The target is a polymerase nucleotidyl transferase domain-containing protein from Pseudomonadota.

Target sequence: MTRSRLLEQLSALRPWLKSQGVTRMAVFGSHARDEAGPKSDIDLLVEFAPGRTPDLFAFAGLKLELERRLGAPVDLFTPNSLHPGLRERIEGSLIDA

Starting nanobody, numbered sequentially like the target: QVQLVESGGGSVQAGGSLRLSCAASGVTGGIVQMGWFRQAPGKQREFVAAILWPNGKTYYADSVKGRFTITRDNAKNTMYLQMDSLKPEDTAVYYCNALLLTGDRSLTTYWGQGTQVTVSS

All structures and binding outcomes here are computational predictions, not measurements.

The first candidate carries P54R in the nanobody's CDR2, where proline rests against the target's Phe57. Relative to the starting design, which serves as the template, the edit is computed to be strongly unfavorable. No reliable binding pose emerges; a long, charged side chain may be a poor substitute for a compact ring beside this aromatic residue.

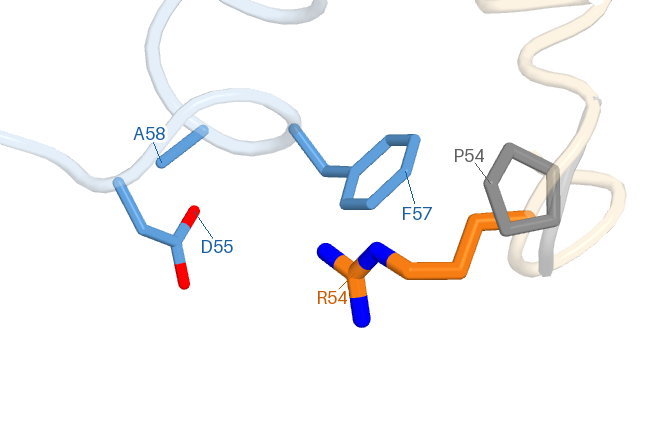
P54R overlaid on the template's pose near target Asp55, Phe57 and Ala58, with the old side chain gray, the new one orange and target residues blue. Here and below, any dashes link polar atoms that lie close in one sampled model; the text counts only contacts that most of the models share.

Y59H alters a CDR2 tyrosine that lies against the target's Leu64. The computed effect is highly unfavorable, and the complex has no dependable pose. Histidine, smaller and more polar, probably covers the leucine less well.

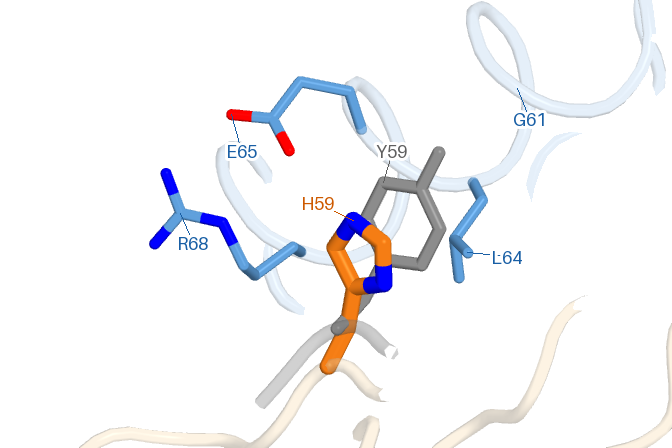
Y59H with target Gly61, Leu64, Glu65 and Arg68.

In CDR2, L52D replaces a leucine touching Ala60 and Leu64 on a target helix. This too is computed to be very unfavorable. The binding mode becomes uncertain, plausibly because a carboxylate must shed water against a nonpolar surface that offers no compensating charge.

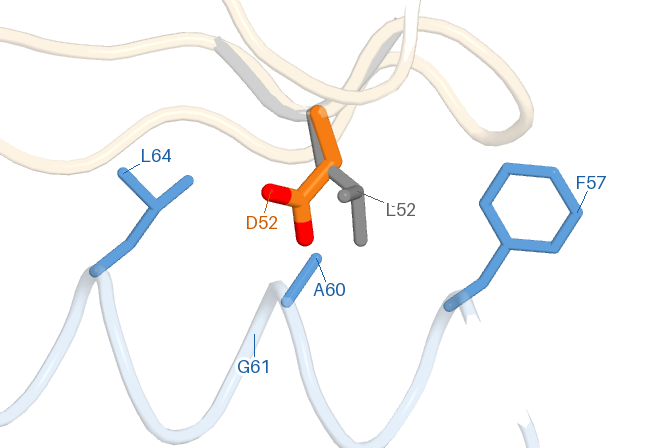
L52D superimposed on the template's pose, beside target Phe57, Ala60, Gly61 and Leu64.

G30I adds a side chain to a CDR1 position with no steady target contact. The edit is computed to be favorable, and the candidate becomes the template. Ile30 makes no lasting contact either, so any benefit is presumably indirect, perhaps through a less flexible loop.

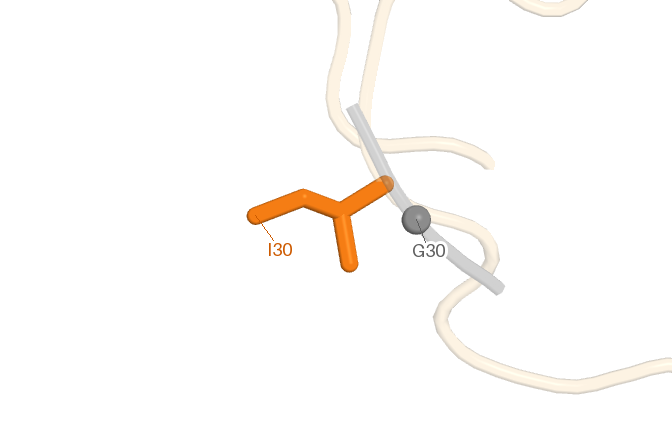
G30I, with no target residue near enough to show.

V32M/Q33W/L52I/T109N spans all three CDRs. In the template, Val32 meets the target's Leu56, Gln33 meets Leu64, Leu52 touches Ala60 and Leu64, and Thr109 hydrogen-bonds to Asp75. Together the edits are computed to be strongly unfavorable, leaving no credible pose. Tryptophan might crowd the helix, but no single edit can be blamed.

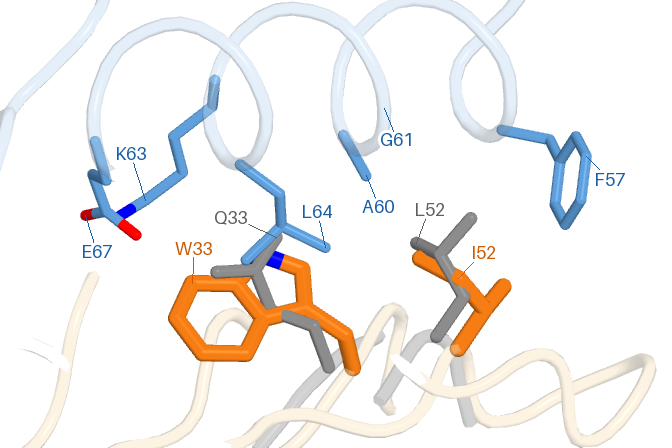
Q33W and L52I amid target Phe57, Ala60, Leu64 and Glu67.

L52R/S106T exchanges the leucine over the target's Ala60 and Leu64, along with a CDR3 serine that has no regular partner. The pair is computed to be favorable and is carried forward. Arg52 keeps the Leu64 contact and hydrogen-bonds to the backbone of Phe57, while Thr106 remains unengaged. The binder's Gln33 and Gln39 gain hydrogen bonds to the backbones of target Ala60 and Pro38, respectively, although two Leu56 contacts and the salt bridge from binder Asp62 to target Arg68 disappear. Unlike aspartate, arginine can lay a hydrocarbon stem on leucine while its charged tip reaches elsewhere, which may explain its fit, though the two edits are not separated.

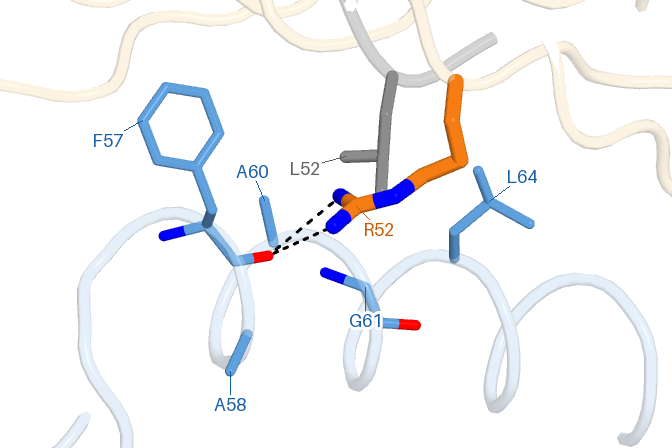
L52R with target Phe57, Ala60, Gly61 and Leu64.

P54N/G103P removes the proline beside the target's Phe57 and introduces one at a noncontacting CDR3 position. The result is computed to be unfavorable. Asn54 still touches Phe57, Pro103 finds no partner, and the binder's Leu107 takes over from Arg105 against target Leu56. These contacts do little to explain the decline; altered loop conformation is one possibility.

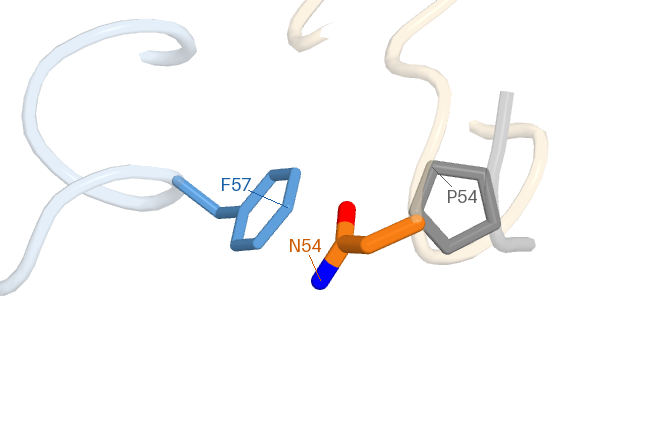
P54N next to target Phe57.

In Q33G/R52L/T102L/T106S, the binder's Gln33 and Arg52 both touch the target's Leu64 and bond to the backbones of Ala60 and Phe57, respectively; the two CDR3 threonines have no stable contacts. A strongly unfavorable outcome is computed, without a trustworthy pose. Removing both hydrogen-bonding side chains may contribute, although the CDR3 edits could also matter.

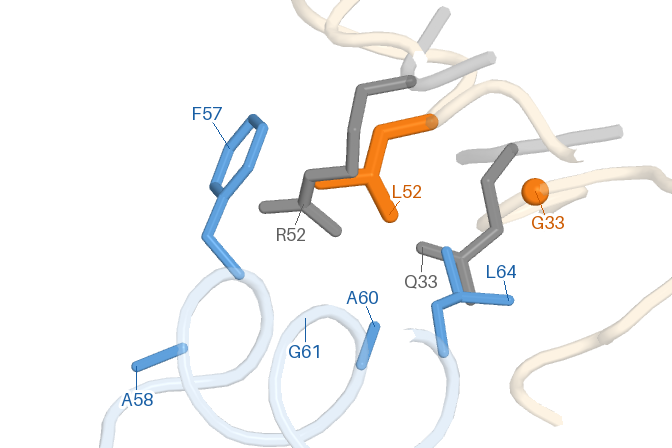
R52L and Q33G facing target Phe57, Ala60, Gly61 and Leu64.

A50D places an acid where a CDR2 alanine sits against the target's Leu64. It is computed to be unfavorable. Asp50 forms a salt bridge with target Arg68, but the binder's Arg52 now lies near that same positive charge, Gln33 loses Ala60, and Phe47 loses Glu67. The ion pair apparently fails to repay this rearrangement, even with added leucine contacts from CDR3.

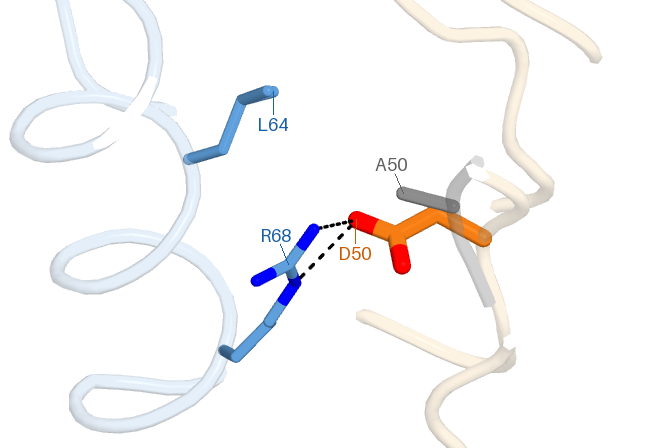
A50D with target Leu64 and Arg68.

Q33N/R105I shortens the CDR1 glutamine bonded to the target's Ala60 backbone and replaces a CDR3 arginine lying on Leu56. The combination is computed to be highly unfavorable, and no convincing pose is found. Asparagine may fall short of the backbone, or branched isoleucine may disturb CDR3.

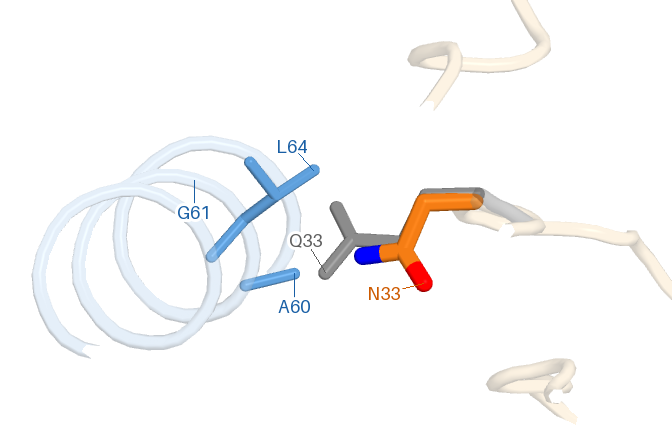
Q33N laid onto the template's pose, near target Ala60, Gly61 and Leu64.

R52L/P54V concerns two CDR2 residues at the target's Phe57: the arginine bonded to its backbone and the proline packed against it. These edits are computed to be unfavorable. Val54 maintains contact, but Leu52 only grazes the helix. The binder's Gln33 also loses its bond to Ala60, although Asp62 regains target Arg68. Looser packing and fewer hydrogen bonds are a likely cause.

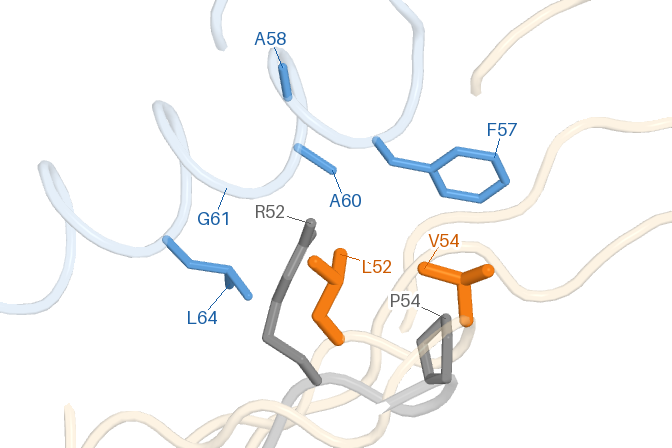
R52L and P54V alongside target Phe57, Ala60, Gly61 and Leu64.

Q33L/P54V/Y59L/L101W edits binder residues that contact, in turn, the target's Ala60 and Leu64, Phe57, Leu64 and Arg68, and, faintly, Leu56. Computation finds the set strongly unfavorable, with no reliable pose. All four replacements are hydrophobic, suggesting that nonpolar character is insufficient without a matching shape.

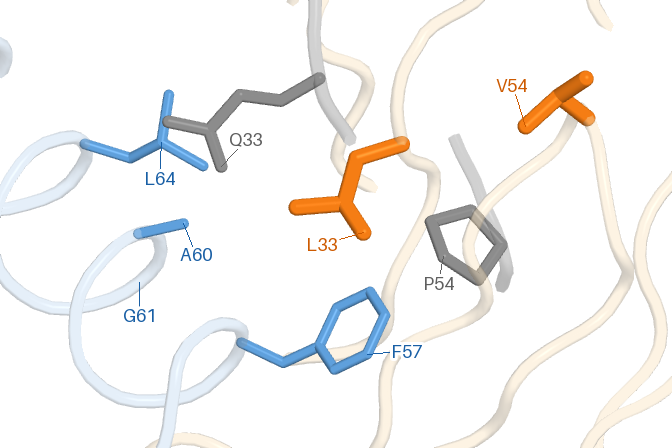
Q33L and P54V with target Phe57, Ala60, Gly61 and Leu64.

With R52E/Y59N/R105K/T109I, the edits reach both CDR2 residues covering the target's Leu64, the CDR3 arginine on Leu56 and a threonine that brushes Lys63. The candidate is computed to be very unfavorable, and its placement is unresolved. An acid at 52 and the loss of Tyr59 each echo an earlier single edit, so either could be responsible.

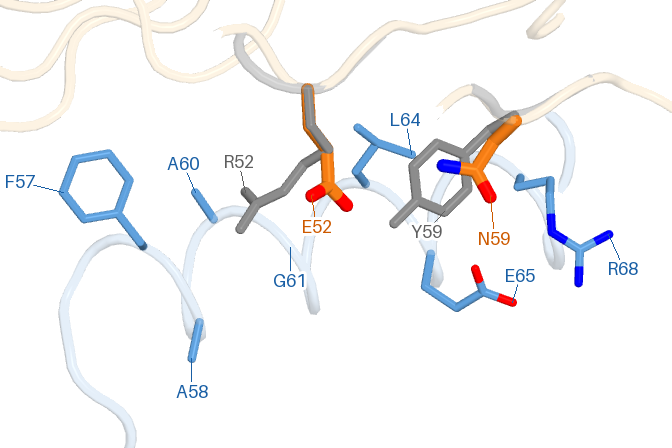
R52E and Y59N overlaid on the template's pose, near target Phe57, Leu64, Glu65 and Arg68.

Q33S/R52I/W53T/P54N replaces the binder's two side chains bonded to the backbones of target Ala60 and Phe57, a tryptophan without steady contact, and the proline against Phe57. The group is computed to be favorable and gives the new template. Ile52 packs against both Phe57 and Leu64, Asn54 retains Phe57, and Ser33 and Thr53 make only glancing contact. The binder's Val32 and Leu101 engage target Leu56 in place of Arg105, and Tyr59 shifts from Arg68 to Glu65. Smaller side chains may let the helix settle closer, making the two hydrogen bonds dispensable. Since Ile52 and Asn54 each appeared in an unfavorable candidate, the gain probably depends on the combination.

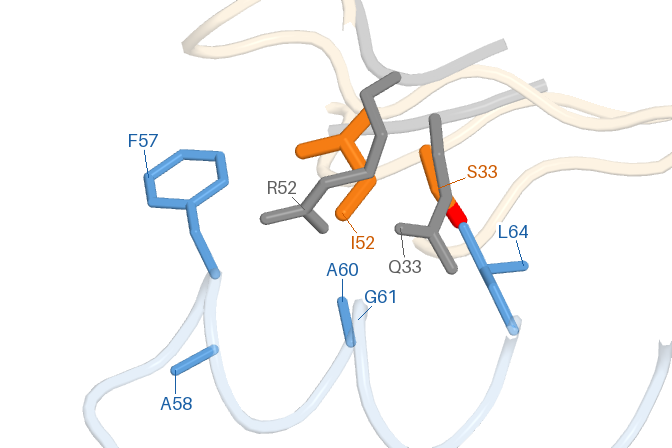
R52I and Q33S against target Phe57, Ala60, Gly61 and Leu64.

K57V removes a charge from a CDR2 position that has no persistent target contact. It is computed to be essentially neutral, so the template stands. Valine also stays clear of the target, consistent with a site outside the interface.

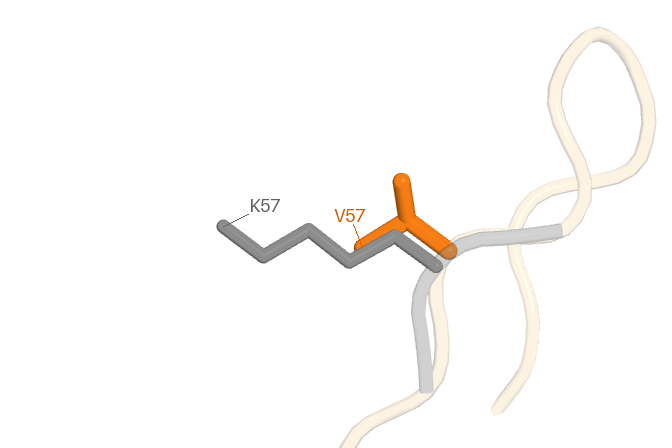
K57V, with no target residue within drawing range.

S33L/I52P/Y59N/L99F changes three binder residues around the target's Leu64, which Ser33 only just reaches, and a CDR3 leucine resting on Ala60 and Lys63. The outcome is computed to be strongly unfavorable, with no well-defined pose. Bulk at 33 and 99 may obstruct the helix, proline may distort CDR2, and Tyr59 is again absent; their effects cannot be separated.

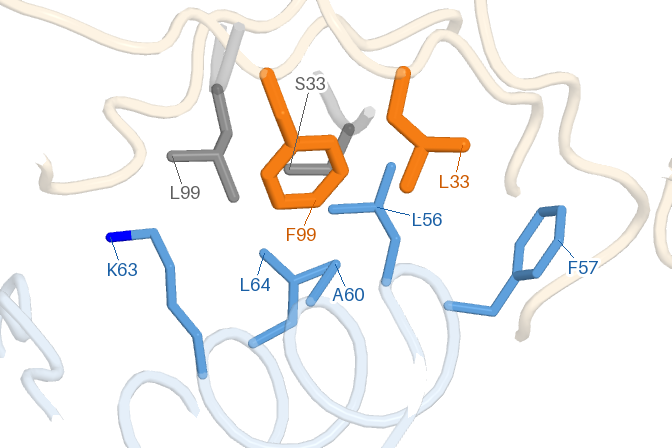
L99F and S33L with target Leu56, Phe57, Ala60, Lys63 and Leu64.

I31L swaps isomers at a CDR1 position lacking steady target contact. The computed effect is about neutral, and the edit is not retained. Leu31 remains unengaged, and although neighboring Ile30 now touches the target's Leu56, that addition seems to count for little.

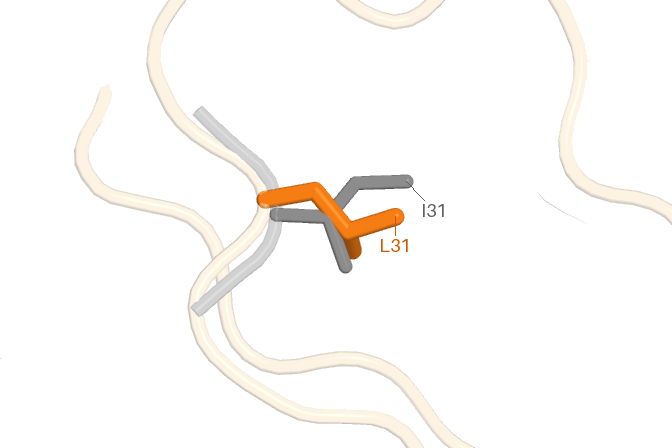
I31L, with no target residue close enough to appear.

The best design overall carries G30I/Q33S/L52I/W53T/P54N/S106T. It has a confidently predicted interface and is computed to be far more favorable than the start.

Final sequence: QVQLVESGGGSVQAGGSLRLSCAASGVTGIIVSMGWFRQAPGKQREFVAAIITNNGKTYYADSVKGRFTITRDNAKNTMYLQMDSLKPEDTAVYYCNALLLTGDRTLTTYWGQGTQVTVSS

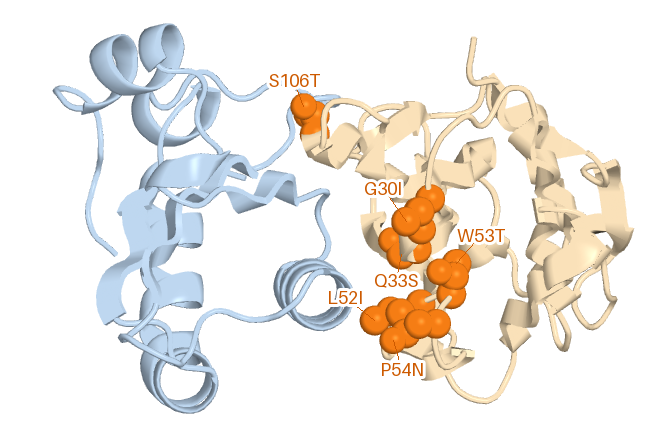
The final complex, with the target pale blue, the binder pale orange and side chains that differ from the start as orange spheres.

The predictions favor closely fitted, largely nonpolar coverage of the target's Leu56, Phe57, Ala60 and Leu64. On the binder, Val32 and leucines 99, 101 and 107 supply much of this, with alanine at 50 and tyrosine at 59 against Leu64. Position 52 suits a side chain with a hydrocarbon surface, either arginine or, with suitable neighbors, isoleucine. Position 54 accommodates proline or, in the final context, asparagine, and position 33 glutamine or serine. Isoleucine is preferred to glycine at 30 despite making no steady contact.

The binder's framework provides a second anchor, left untested by these edits. Phe37, Phe47 and Trp111 cover the target's Glu67, Arg68 and the Gly71 to Pro73 loop; Gln44, Arg45 and Phe47 hydrogen-bond to the target backbone; and Asp62 pairs with Arg68.

The predictions argue against acids at binder positions 50 and 52, arginine at 54, and replacing Tyr59. Large hydrophobic residues at 33 are also suspect, though they appear only alongside other edits. A new salt bridge is not expected to help if it disrupts the fit around the target's Leu64.